The target is an amino acid racemase from Synergistales. Its site is a surface of helices and loops that mixes charged and polar side chains, exposed backbone and a small hydrophobic patch.

Target sequence: MKTIGLLGGLTWESTSEYYKIINEMTHEKMGRRHSASMLIGSFDFDPINQFMGKGQWEEITNEMTNMALKLENSGADCILICCNTLHKVAQDVSKALTKAHLINIIDVVAKEIIDKHVNTVGLLGSTFTMELPFYKEHLQKYGIHSIIPTSEERKFIMDTIENELGVGKINPKSREEFLKIINKLVQQGAEGIILGCTEIPLLLKQKDTLIPLFDSTYLHSQAAVTFSLS

Starting minibinder: DLEEALVEALELAQEAIEYYDRLIRALEGGDDDDDDDRRRRYKSMSSGDRFLAAYYRQRYAAARQLRRMLLQAISRRRMRRRDDDDQ

The binder has 87 residues, so every residue numbered above 100 here is the target's. Its third helix makes most of the starting contacts. All structures and binding effects described are computed, and none is measured. Each candidate is built on the best design so far, the incumbent, and compared with it.

Do Asp33Tyr and Gln72Phe strengthen binding to the target? Yes, predicted binding strengthens, and both are kept. On the third helix, Gln72 hydrogen-bonds to the target's Val186 and Gln187, whereas Phe72 simply rests against Gln187. Loop position 33 has no steady contact before or after. Aromatic packing may outweigh the lost hydrogen bonds, but neither mutation is tested alone.

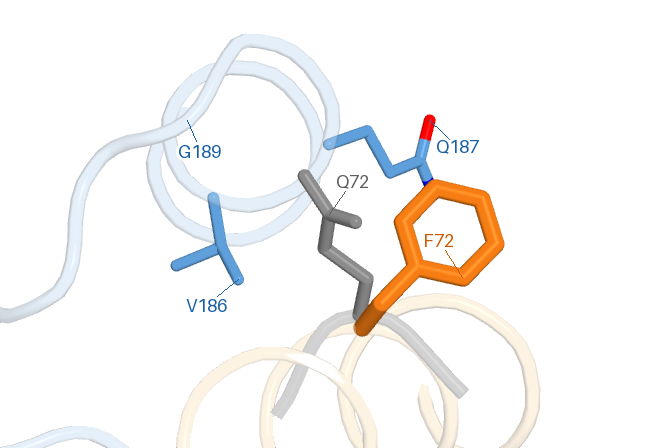
Gln72Phe is shown with the old side chain gray, the new one orange, and the target's Val186, Gln187 and Gly189 blue. These views use one predicted model apiece and draw its polar contacts as dashes; the text follows the consensus of the predictions, so the two can differ.

What is the binding outcome of Leu71Tyr, Met79Ile and Asp83Glu? Modelled binding improves, and all three carry forward. Leu71 touches Glu191 and Ile211, while the larger tyrosine covers the hydrophobic run of Leu210, Ile211 and Pro212. Position 79 shifts from Lys184 to Leu179, Lys180 and Asn183, and Glu83 forms a salt bridge to Lys180 that the shorter aspartate lacks. Tyr33 also now hydrogen-bonds to Asp115. Any of these could contribute.

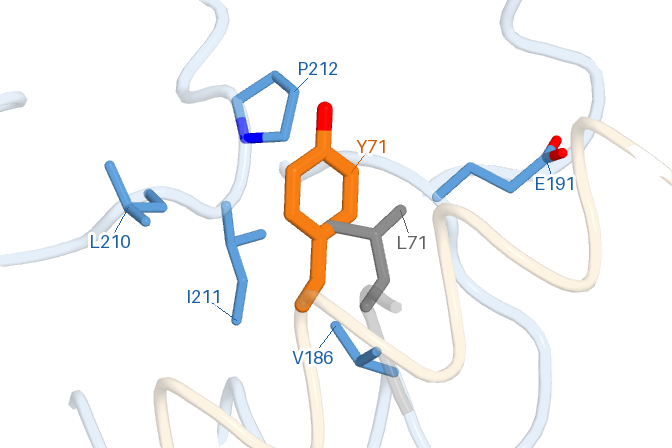
Leu71Tyr is shown beside the target's Glu191, Leu210, Ile211 and Pro212.

How is binding affected by Tyr71Asp and Glu83Arg? Very negatively, by prediction, so the incumbent stands. The candidate cannot be placed reliably on the target. Plausibly, aspartate brings charge to the hydrophobic patch that tyrosine covers, while arginine repels Lys180, the glutamate's partner.

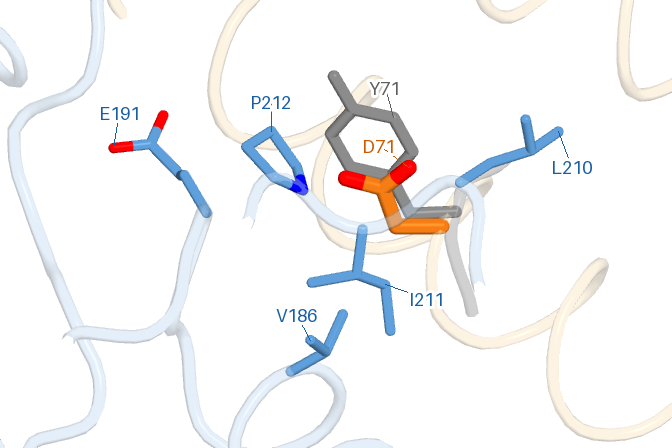
Tyr71Asp is overlaid on the earlier pose, near the target's Leu210, Ile211 and Pro212.

If Tyr60His, Arg78Ala and Arg82Phe are introduced, is binding predicted to drop? Yes, it is, and they are set aside. His60 only grazes His117, to which tyrosine hydrogen-bonds, and Ala78 gives up arginine's contact with Leu210. Phe82 lies against Glu176, Leu179 and Lys180, engaging more than Arg82 does, but apparently too little to compensate.

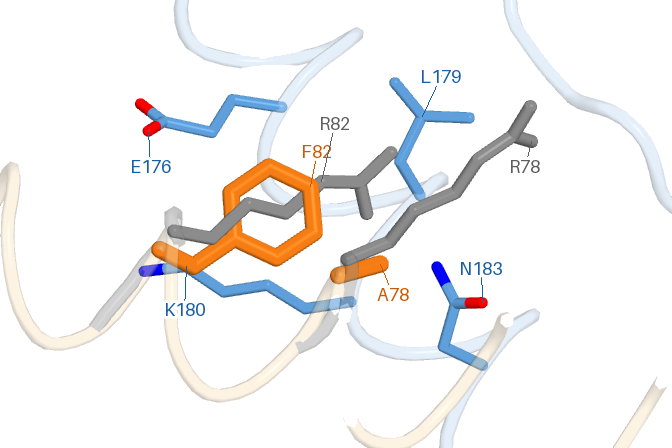
Arg82Phe and Arg78Ala appear with the target's Glu176, Leu179, Lys180 and Asn183.

Would a candidate with Gln14Lys and Arg68Pro lose grip? Yes, its modelled grip loosens sharply, and it is dropped. Arg68 hydrogen-bonds to the backbone of Val186 and Gln187 and lies along Gly189, Ala190 and Glu191. Proline merely brushes Val186 and may distort the third helix. Position 14, on the first helix, loses only a faint touch on His117, making proline the likelier cause.

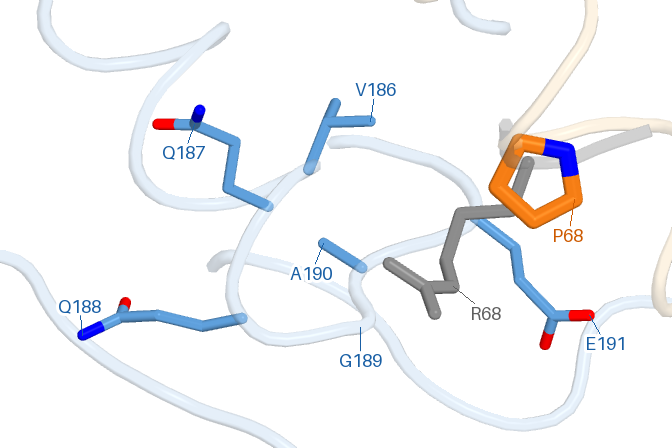
Arg68Pro is drawn with target residues Val186 through Glu191.

Should we expect Tyr60Lys, Arg68Met and Arg76Gly to boost binding? No, expect a steep decline, so none is kept. Met68 touches Val186 and Glu191, but its side chain cannot donate arginine's hydrogen bonds. Lys60 stays against His117 without tyrosine's hydrogen bond, and Gly76 loses a marginal contact with Asn183. The missing bonds probably matter, and glycine may also loosen the helix.

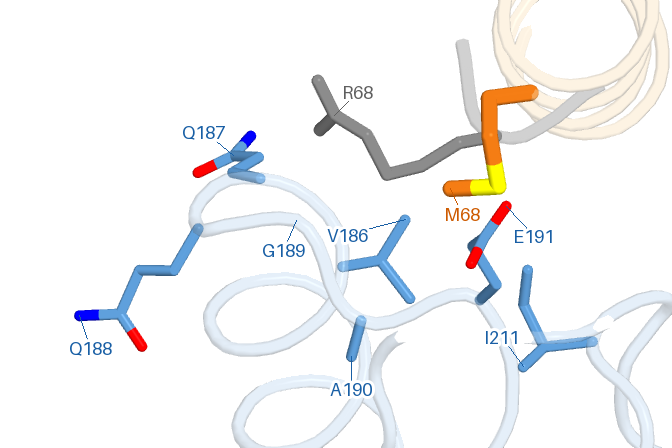
Arg68Met is shown near the target's Val186, Gln187 and Glu191.

Do Phe72Tyr and Ile79Met strengthen binding? No, predicted binding stays about the same, and the incumbent remains. Either ring at 72 meets Asn183 and Gln187, suggesting that the hydroxyl adds little. Met79 keeps Leu179 and Lys180 but leaves Asn183. The Glu83 salt bridge disappears, perhaps offset by a new hydrogen bond from Gln65 to Glu191.

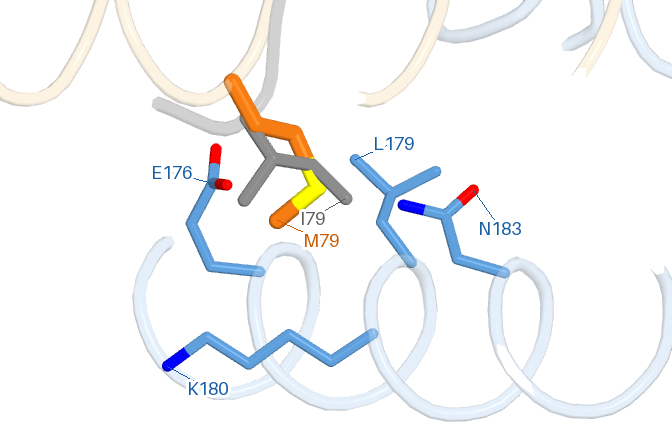
Ile79Met appears beside the target's Leu179, Lys180 and Asn183.

How does binding fare with Arg67Tyr and Arg68Asp? It is predicted to be severely impaired, and both are discarded. No dependable pose emerges, so the new contacts are unknown. The two arginines hydrogen-bond to target backbone, Arg67 at Lys116 and His117, and Arg68 at Val186 and Gln187. A bulky ring and a short acid seem poor substitutes for long, flexible donors.

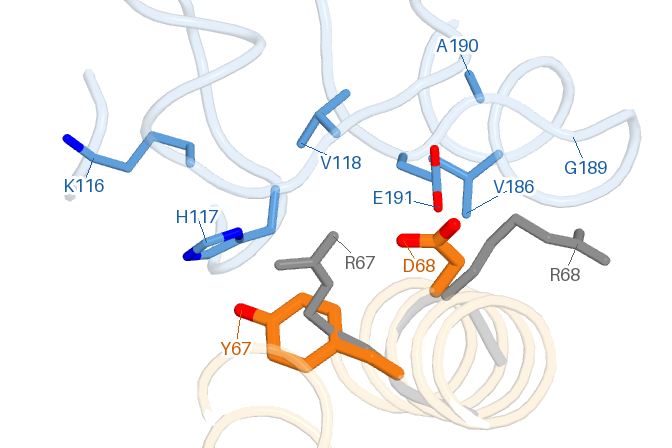
Arg68Asp and Arg67Tyr are overlaid on the earlier pose, near the target's Lys116, His117, Val186 and Glu191.

How do Asp35Leu and Ser75Gly affect binding? Positively, in the computation, and this candidate becomes the incumbent. On the second helix, Asp35 touches Tyr142 and Gly143, while leucine touches only Tyr142. Gly75 gives up serine's hydrogen bond to Asn183. A nonpolar neighbour may suit the target's aromatic ring, but the contacts, mostly losses, do not explain the gain.

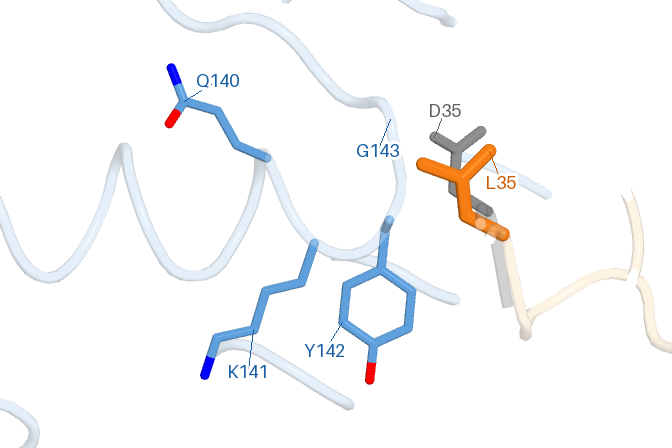
Asp35Leu is drawn with target residues Gln140 through Gly143.

Assuming Arg50Gln and Leu52Glu are introduced, is binding predicted to fall? No, it is predicted to stay level, and neither is adopted. Both third-helix positions lack steady target contacts before and after, which probably explains why the charge changes matter so little.

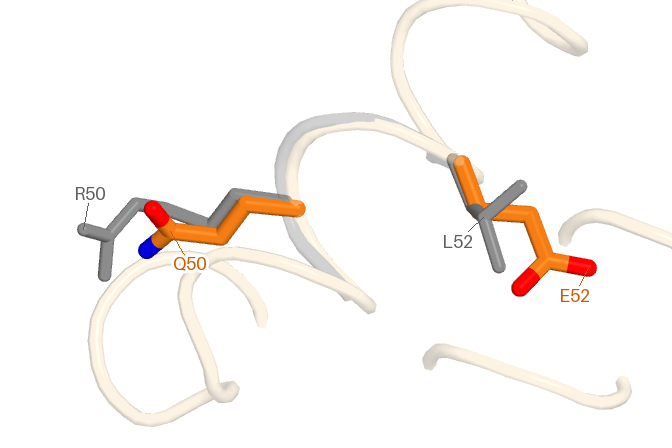
Arg50Gln and Leu52Glu are shown with no target residue close enough to draw.

Would Tyr71Val with Phe72Gln loosen the binder's grip? Yes, the predicted grip is far weaker, so both rings stay. Valine reaches only Ile211, where tyrosine also spans Leu210 and Pro212. Gln72 regains hydrogen bonds to Val186 and Gln187 but loses phenylalanine's contact with Asn183. New salt bridges from Arg67 and Arg68 to Glu191 do not rescue the candidate, suggesting that broad packing matters more here.

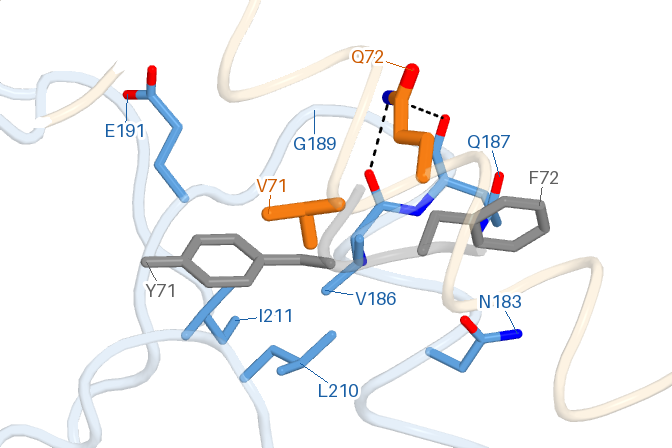
Tyr71Val and Phe72Gln appear with the target's Asn183, Gln187, Leu210 and Ile211.

Is a boost likely from Gln14Thr, Asp21Phe and Arg68His? No, a decline is expected, and the incumbent holds. Thr14 loses a faint contact with His117, while Phe21 rests on that residue as aspartate does. His68 retains the Val186 backbone bond and the Gly189 contact but loses Gln187, Ala190 and Glu191. Histidine seems to do only part of arginine's job.

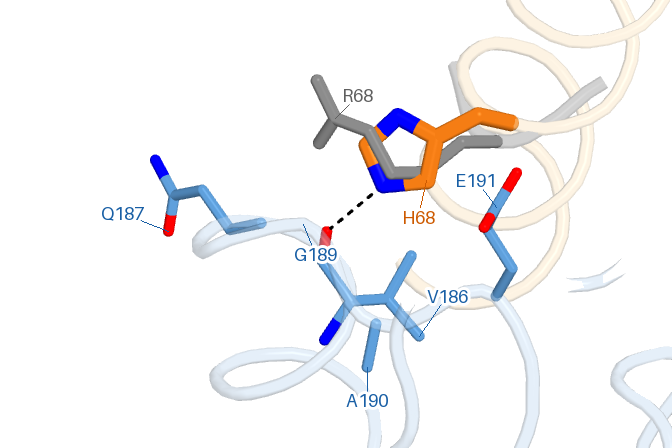
Arg68His is shown beside the target's Val186, Gln187, Gly189 and Glu191.

Do Leu10Gly and Gln14Trp make binding stronger? No, computed binding is about unchanged, and neither is retained. On the first helix, glycine abandons leucine's contact with Leu210, while tryptophan lies against Lys116 and His117, where glutamine hardly reaches. Arg67 loses its bonds to target backbone as Arg38 and Gln65 gain hydrogen bonds elsewhere. The gains and losses may cancel.

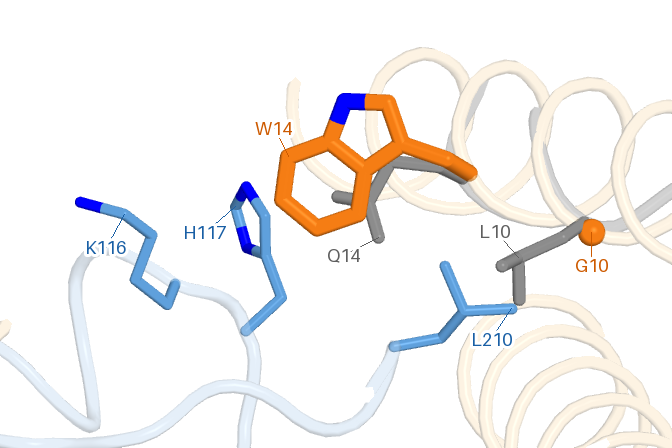
Gln14Trp and Leu10Gly are drawn with the target's Lys116, His117 and Leu210.

What outcome follows from Asp34Ser and Arg80Glu? Predicted binding is essentially unchanged, so the incumbent stays. Neither original residue contacts the target steadily. Ser34, in the loop, only skims Lys141 and Tyr142, and Glu80 stays unengaged. Neighbouring Tyr33 and Leu35 gain contacts without evident benefit.

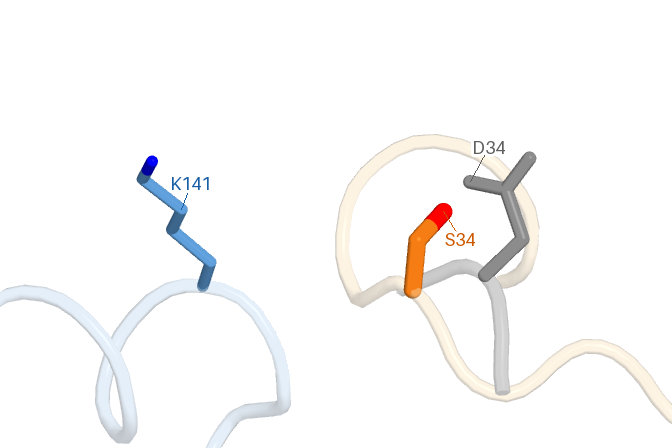
Asp34Ser appears near the target's Lys141.

How is binding affected by Arg64Asp, Arg67Lys and Phe72Tyr? The predicted effect is strongly negative, and the candidate is rejected. Its pose is too uncertain to read. Arg64 forms a salt bridge with Glu191, which aspartate would probably repel, and lysine may not reproduce Arg67's bonds to target backbone. Tyr72, tolerated in an earlier candidate, is less suspect.

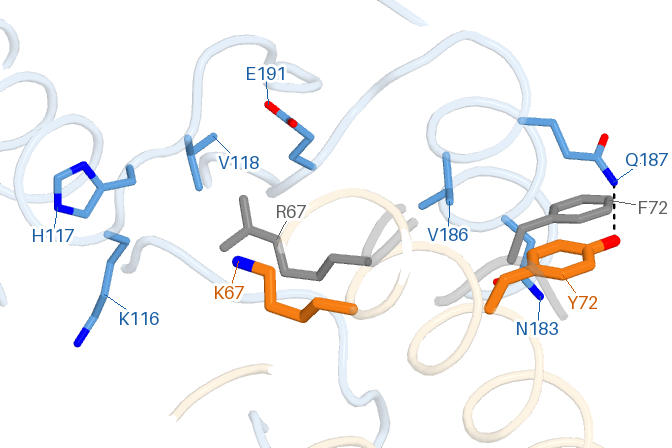
Phe72Tyr and Arg67Lys are shown with the target's Lys116, His117, Asn183 and Gln187.

With Tyr33Met and Leu35Gly in place, is binding predicted to drop? Yes, a drop is predicted, and neither is kept. Tyr33 lies against Lys111, Ile114 and Asp115, hydrogen-bonding to the last, and Leu35 touches Tyr142. Neither replacement holds a steady contact, suggesting that this second foothold contributes.

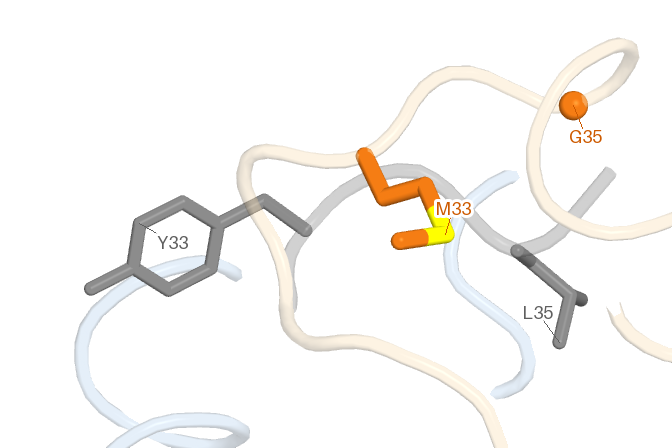
Tyr33Met and Leu35Gly are shown with no target residue near enough to draw.

The best design overall carries Asp33Tyr, Asp35Leu, Leu71Tyr, Gln72Phe, Ser75Gly, Met79Ile and Asp83Glu. It is predicted to bind far better than the start, with a confidently modelled interface.

Final sequence: DLEEALVEALELAQEAIEYYDRLIRALEGGDDYDLDDRRRRYKSMSSGDRFLAAYYRQRYAAARQLRRMLYFAIGRRRIRRREDDDQ

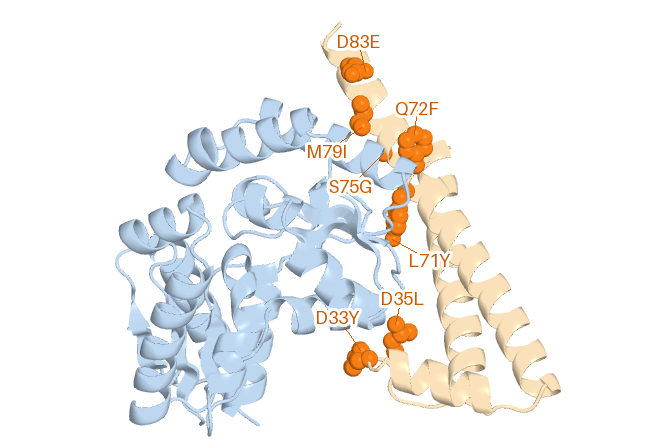
The final complex shows the target in pale blue and the binder in pale orange, with side chains that differ from the start as orange spheres.

Since mutations always come in groups, individual roles remain inferences. The predictions favor a third helix carrying three key arginines: Arg64 pairs with the target's Glu191, while Arg67 and Arg68 donate hydrogen bonds to target backbone. Beside them they favor aromatic rings, at 71 over Leu210 through Pro212 and at 72 against Asn183 and Gln187. Support appears to come from Tyr60 on His117, a nonpolar residue at 79 and an acid at 83 near Lys180, and the foothold of Tyr33 and Leu35 at Asp115 and Tyr142.

The predictions argue against replacing Arg68, placing acids at 64, 68 or 71, shrinking the ring at 71, or stripping the foothold. Changing charges at positions that make no contact, such as 50, 52 and 80, brings no predicted benefit.